Reading the interface of a minibinder against a Planococcus DUF1033 protein

The starting design is a helical minibinder of 93 residues that rests mainly its first and third helices against the target, a DUF1033 family protein from Planococcus.

Starting design: GVLEELLRDLKKFKRLLSSRTVQRALRAHGLSVEAMDDAFEAGVQSVKAYAEDGAPIDFDRLRALMRRVADTPALARFKATAQRIIASVDRLN

Target: MHEIFYTKGFEEPWWMLEGWEKDIRDQKSFDEFQEALAYFEERKKGMDQKFSSSKSKGQGAVAFWNEGDLAFCEECEENLQIYHGLLWTHNKKPINSF

In silico complex, binder last:
Amino acid sequence: MHEIFYTKGFEEPWWMLEGWEKDIRDQKSFDEFQEALAYFEERKKGMDQKFSSSKSKGQGAVAFWNEGDLAFCEECEENLQIYHGLLWTHNKKPINSF
Amino acid sequence: GVLEELLRDLKKFKRLLSSRTVQRALRAHGLSVEAMDDAFEAGVQSVKAYAEDGAPIDFDRLRALMRRVADTPALARFKATAQRIIASVDRLN
């Protein structure tokens, strides 16, 4: 099963560290690779238009942000950059594992 | 368990590495933020591989990173977290 997650948080989406699921704002599942690919590419294209900066990790993870879009991180006692992420997994593993 | 605690501590530490205050302190002590990020990524990948397949864990780079943090006076508030990560890594080996 293919899954594509939209995340919003203080880390790029590819880290998938403990509790990362709380950053998921949207997700969609697909049985077929080509359906997932079409959705991922369309979603990525839309986010490229909304955000000034991006960085990719492999072919299935992209972080998007606007410089200076900060939120307060209580654990860090500091304002940190907010990242919006797209993450594509197949059977719970990132596509092109990194 | 130890694995879950390690992953939680790694998340906290990743956020700390993203702090401008922390990055400035690291650079002032001649530490490359890029090299530290690379070592952190290697460590996270090793933990995830262990969690998924029981694969042997190579934590040498992560352990070295945590020792550098623990020995940096400007980062004293993070010393306990770095030491917990080292202890967790050693328990998993």
């Amino acid at each position: 099963m293919h899954e594509i997650f939209y995340t919003k948080g203080f880390e790029e989406p590819w880290w998938m560290l403990e509790g990362w699921e709380k950053d998921i704002r949207d997700q969609k599942s697909f049985d077929e690779f080509q359906e997932a690919l079409a959705y991922f590419e369309e979603r990525k294209k839309g986010m490229d238009q909304k955000f000034s900066s991006s960085k990719s990790k492999g072919q299935g993870a992209v972080a998007f942000w606007n410089e200076g879009d900060l939120a307060f991180c209580e654990e860090c006692e500091e304002n940190l950059q907010i990242y919006h992420g797209l993450l594509w997994t197949h059977n719970k593993k990132p596509i092109n594992s990194f | 368990g130890v694995l879950e605690e390690l992953l939680r501590d790694l998340k906290k530490f990743k956020r700390l590495l993203s702090s401008r205050t922390v990055q400035r302190a690291l650079r002032a002590h001649g530490l490359s933020v890029e090299a530290m990020d690379d070592a952190f990524e290697a460590g996270v990948q090793s933990v995830k591989a262990y969690a998924e397949d029981g694969a042997p864990i190579d934590f040498d780079r992560l352990r070295a990173l945590m020792r550098r943090v623990a020995d940096t006076p400007a980062l004293a508030r993070f010393k306990a977290t770095a030491q917990r990560i080292i202890a967790s890594v050693d328990r998993l080996n």

The binder's first helix faces a largely acidic surface that includes target E11, E12 and E75, while its third helix lies over target W15 and L17. All structures and outcomes here come from computation, not from laboratory measurement. Each round makes one swap in the best design so far.

What happens when K48A shortens a lysine in the binder's third helix? The design ranks worse. K48 forms a hydrogen bond to the backbone of target W15, which an alanine side chain cannot do. That loss is a plausible cause, though the variant cannot be placed reliably on the target.

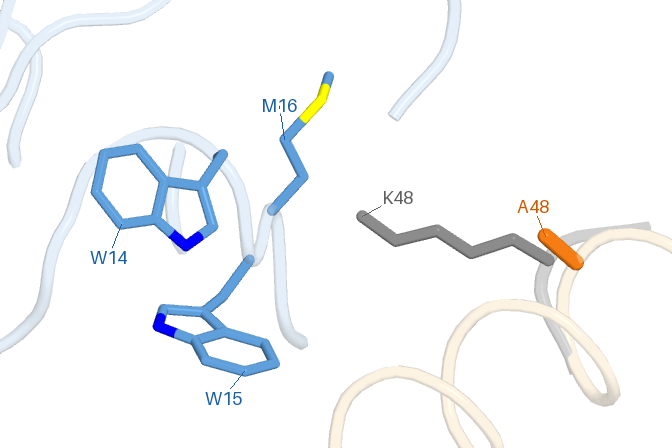
The K48A swap near target W14, W15 and M16, with the old side chain in gray, the new one in orange and target residues in blue. Dashes in these pictures mark polar contacts in a single prediction; only those that persist from model to model count as bonds in the text.

How does K14G, in the first helix, fare? It comes out far behind in the prediction. The lysine forms a salt bridge with target E12 and lies against target W15 and L17. The variant has no trustworthy modelled arrangement, but glycine presumably gives up these interactions and may also loosen the helix.

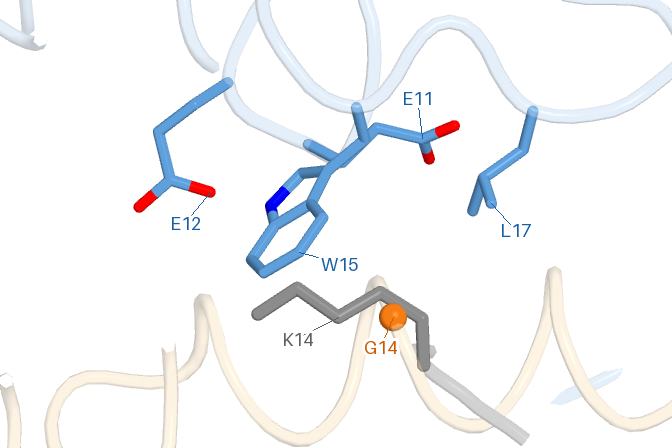
K14G with target E11, E12, W15 and L17.

What does reversing a charge in the third helix with E52R do? The ranking stays about level, and the swap is not kept. The glutamate pairs with target K93, whereas arginine finds no lasting partner, which suggests that this salt bridge contributes little.

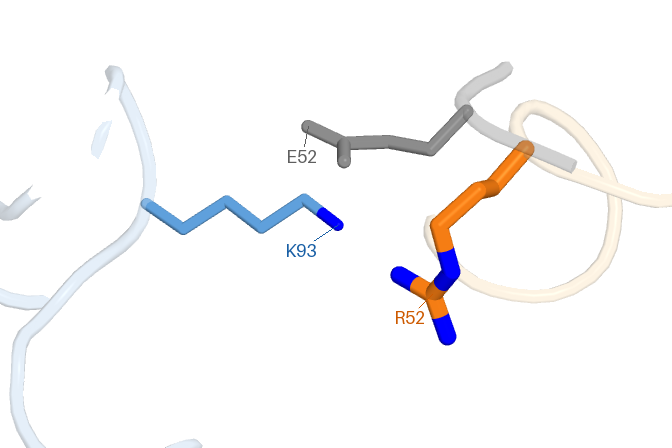
E52R beside target K93.

Where does L16E, in the first helix, leave the design? It ranks far worse. Leucine rests against target C76, next to the acidic target E75. A glutamate here probably loses a nonpolar contact and brings like charges together, although no dependable structure is available to show it.

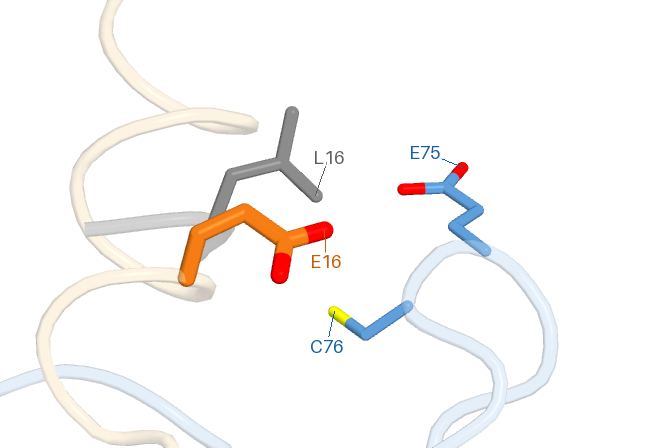
L16E near target E75 and C76.

What follows from D53Q, which removes a charge in a binder loop? The prediction hardly moves, so aspartate stays. It has no consistent target contact, while glutamine just grazes target K93 and binder E52 loses its salt bridge to that lysine. Again the bridge appears dispensable.

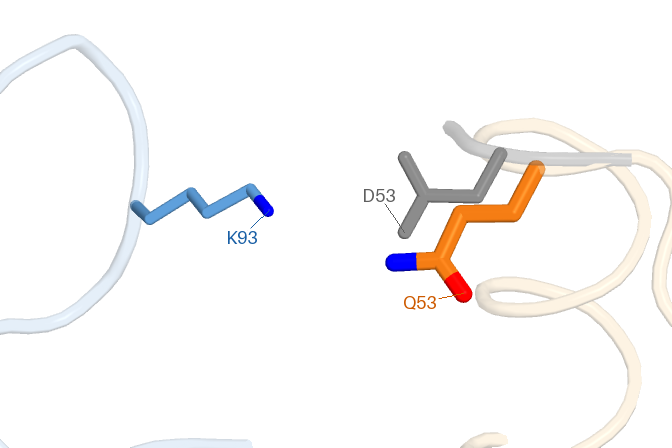
D53Q shown with target K93.

How does K12R, in the first helix, compare? The two designs rank about alike, and lysine is retained. It lies against target E75, which arginine only brushes. The bridge from binder E52 to target K93 also disappears, with little apparent cost overall.

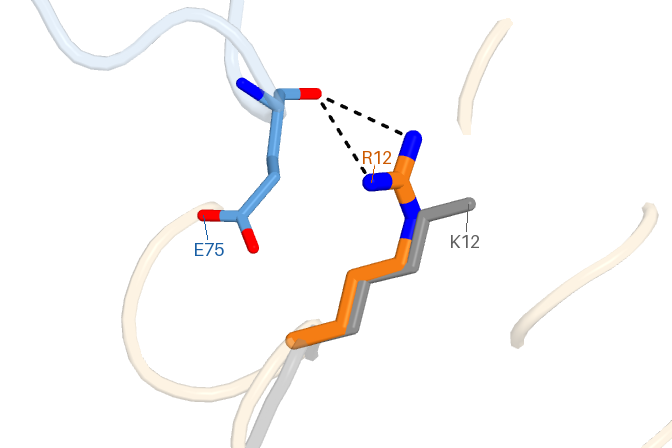
K12R next to target E75.

What is the effect of K14M? This swap is predicted to destabilize the complex. Methionine could mimic the lysine's hydrocarbon stem against target W15 and L17, but it cannot pair with target E12. With the variant's placement uncertain, this is only an inference, yet a milder setback than with glycine suggests that both side chain bulk and charge count.

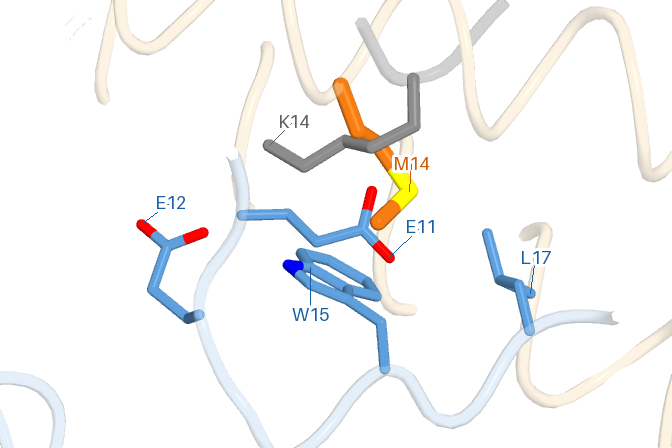
K14M among target E11, E12, W15 and L17.

What does the shorter acid in L16D do? It ranks worse than the starting design, still the best design so far, and yields no reliable model of the complex. Both acids fall behind leucine, consistent with a nonpolar preference beside target C76. The contacts do not explain why aspartate costs less than glutamate.

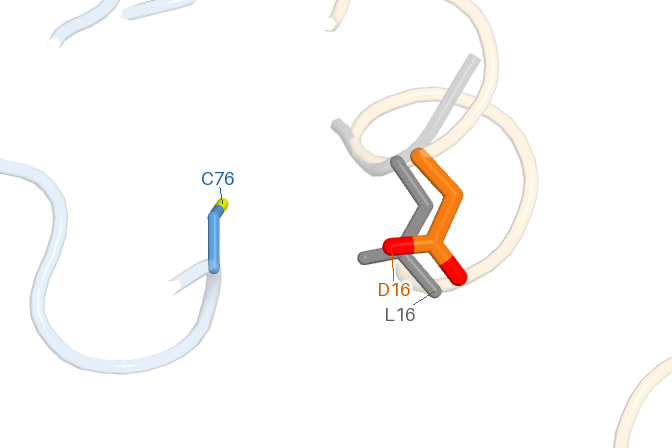
L16D beside target C76.

How does the design respond to F40L in the third helix? It comes out ahead in the prediction and becomes the best design so far. Both side chains sit against target W15. Elsewhere, binder K14 gains contact with target E11, binder K12 leaves target E75, and binder T21 loses its hydrogen bond to target E78. The smaller leucine may let the helices settle differently, but these shifts offer no clear explanation.

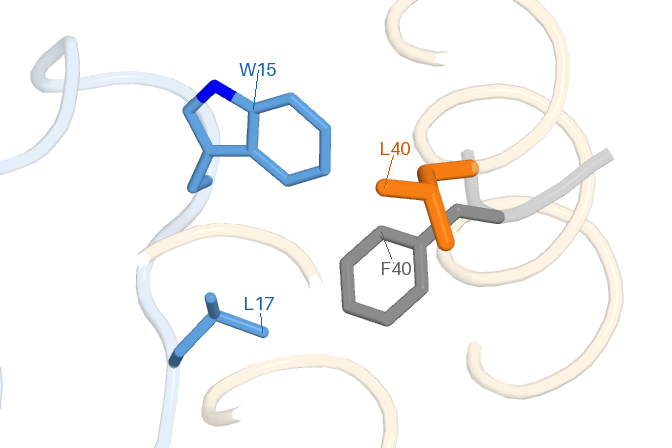
F40L with target W15 and L17.

With F40L in place, what does the neighboring swap E41Y bring? The design ranks far better, and this swap is carried forward too. Glutamate touches target W15 and forms a salt bridge with target K57. Tyrosine lies against both and also reaches target W14, while binder K14 picks up contact with target L17. Covering the adjacent tryptophans with a large, mostly nonpolar side chain seems to be worth more than the charge pair.

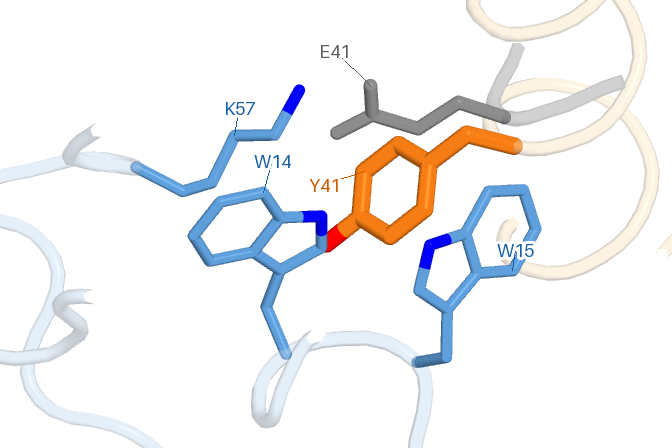
E41Y alongside target W14, W15 and K57.

What if Y41L then replaces that ring with a branched side chain? The result is roughly a tie, so tyrosine remains. Leucine keeps the contacts with target W14 and W15 but not the one with target K57. Nonpolar cover for the tryptophans therefore looks like the useful feature, with no evident need for an aromatic ring.

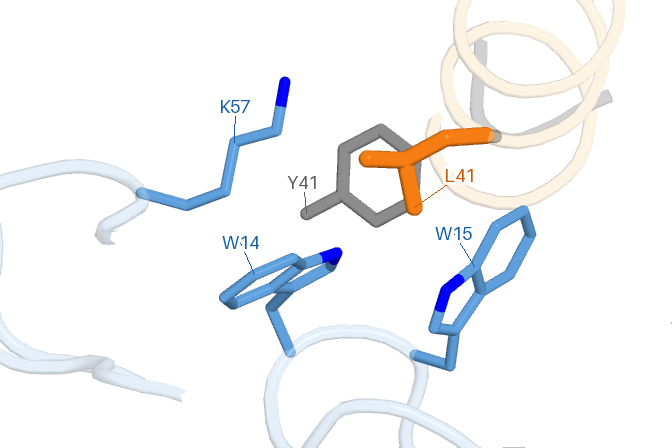
Y41L alongside target W14, W15 and K57.

Back in the first helix, how does K11H rank? It falls behind in the prediction. Lysine leans on target L17 and donates a hydrogen bond to the backbone of target E18. Histidine still meets L17 but bonds to target E11 instead, and binder K14 loses its own contact with L17. The new bond apparently does not repay what the longer lysine provides.

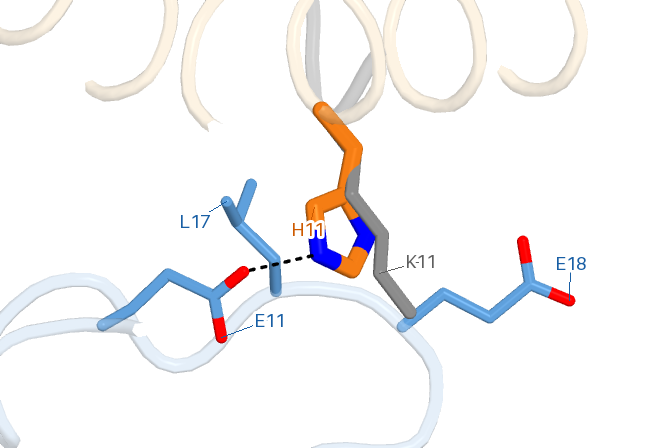
K11H near target E11, L17 and E18.

What comes of R20V, in the second helix? The ranking is essentially unchanged, and the swap is set aside. Arginine only skims target E67, G68, L70 and E78, and valine has just a glancing contact with target N79. Binder S19 settles against target E78, but the side chain at binder position 20 seems peripheral.

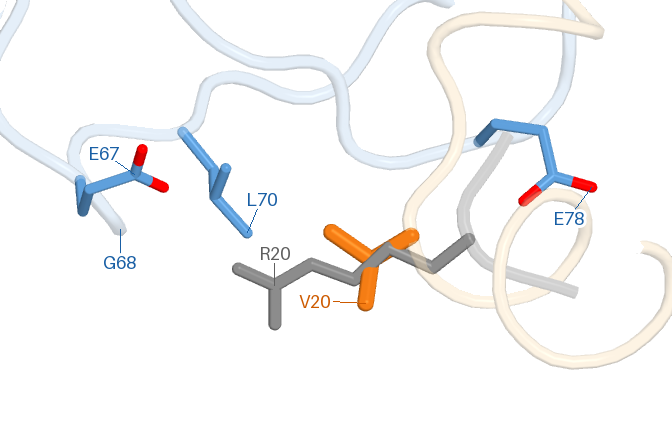
R20V with target E67, G68, L70 and E78.

How does R15L, in the first helix, turn out? The prediction is for a less stable complex. In the best design so far, arginine lies against target F10, E11, C76 and L80 and forms salt bridges with target E11 and E75. Leucine preserves the packing but not the bridges, so the missing charge is the likeliest cause. Binder K14 also loses contact with target E11, while binder R77 gains one with target E78.

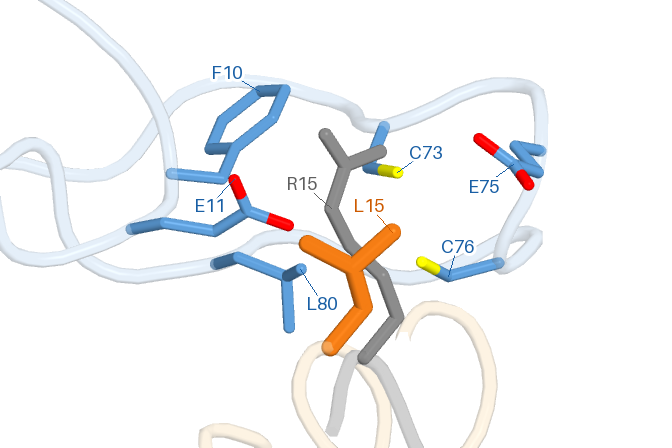
R15L among target F10, E11, C73, E75, C76 and L80.

What happens when T21K adds a positive charge to the second helix? The design neither gains nor loses much, and threonine stays. Both residues make only marginal contact with target E78. A nearby opposite charge seems to offer little when no steady pair forms.

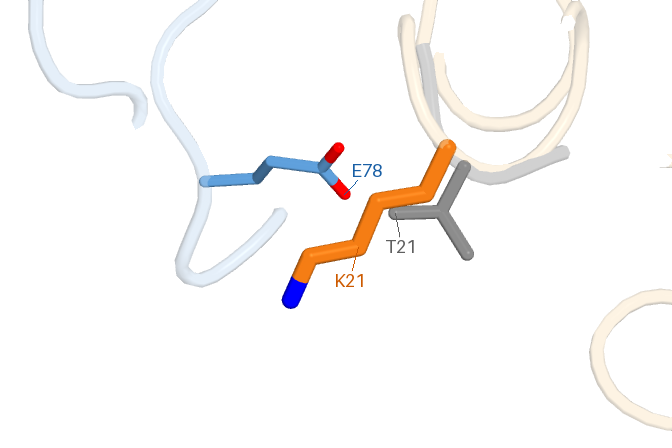
T21K beside target E78.

Where does K14R land? It ranks about level with the best design so far, which keeps its lysine. Arginine retains the salt bridge with target E12 and the contacts with target E11 and W15, but leaves target L17. Binder R15 trades contact with target C76 for a bridge to target D23, and binder S18 gains hydrogen bonds to the backbones of target F10 and Q81. Taken with the glycine and methionine rounds, this suggests that binder position 14 suits a long, positive side chain.

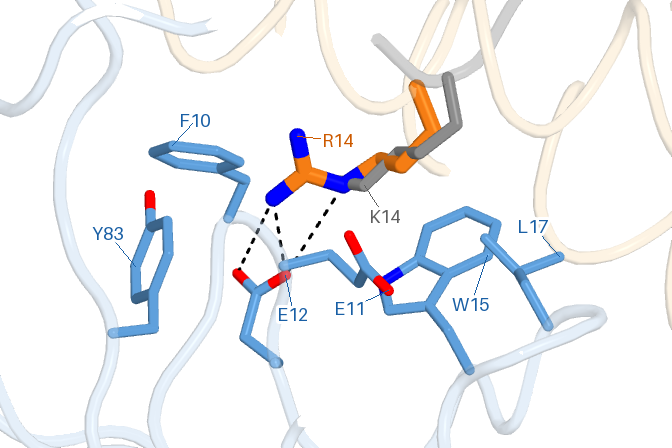
K14R with target F10, E11, E12, W15, L17 and Y83.

What does A70P do in a binder loop? It is predicted to stabilize the complex and is kept. Neither residue has a persistent target contact, so the effect is presumably indirect, perhaps through proline stiffening the loop. Binder K12 and L16 regain contact with target E75 and C76 respectively, and binder S19 trades its hydrogen bond with target E78 for packing. Meanwhile binder K14 leaves target E11, and binder R15 leaves target C76.

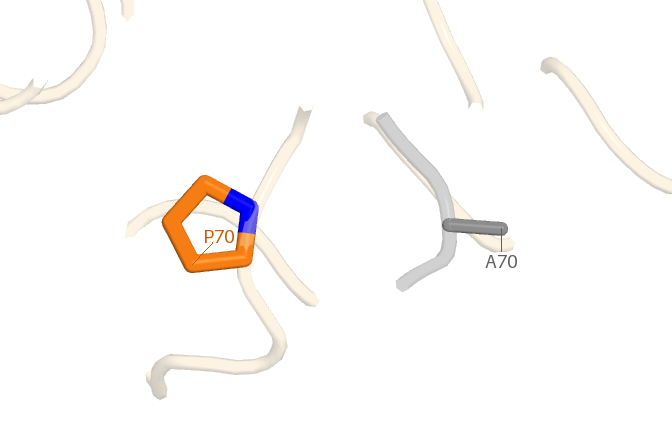
A70P, with the old binder laid onto the new pose and no target residue close enough to draw.

The best design overall carries F40L, E41Y and A70P. It ranks far better than the start, and its interface is predicted with confidence.

Final design: GVLEELLRDLKKFKRLLSSRTVQRALRAHGLSVEAMDDALYAGVQSVKAYAEDGAPIDFDRLRALMRRVPDTPALARFKATAQRIIASVDRLN

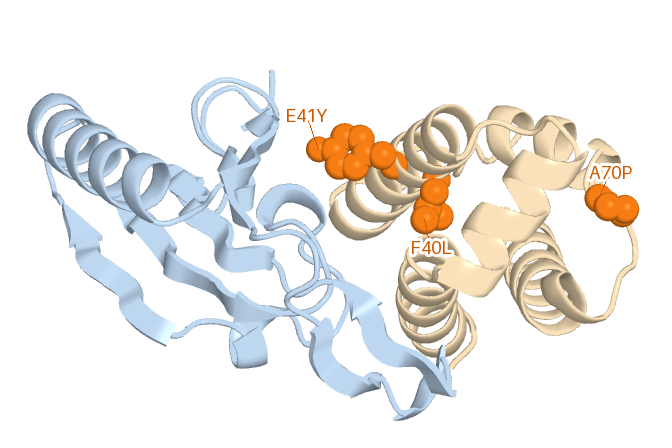
The whole final complex, with the target in pale blue, the binder in pale orange and the side chains that differ from the start as orange spheres.

Against this target, the predictions favor nonpolar cover for the tryptophans and long, positive side chains along the acidic surface. On the binder's third helix, leucine is preferred to phenylalanine at position 40, and either tyrosine or leucine at 41 spans target W14 and W15. Binder V44 adds to this cover, though it is untested, and binder K48 reaches the target backbone. On the first helix, the favored residues are lysine at 11 for the backbone of target E18, lysine or arginine at 14 for target E12, arginine at 15 for target E11, and leucine at 16 for target C76. Away from the interface, proline is favored at binder position 70.

The swaps tried at binder positions 12, 20, 21, 52 and 53 make little difference. What the predictions disfavor in the binder is an acid at 16 or 41, the loss of positive charge at 14 or 15, and shorter replacements at 11 or 48 that give up the lysines' hydrogen bonds to the target backbone.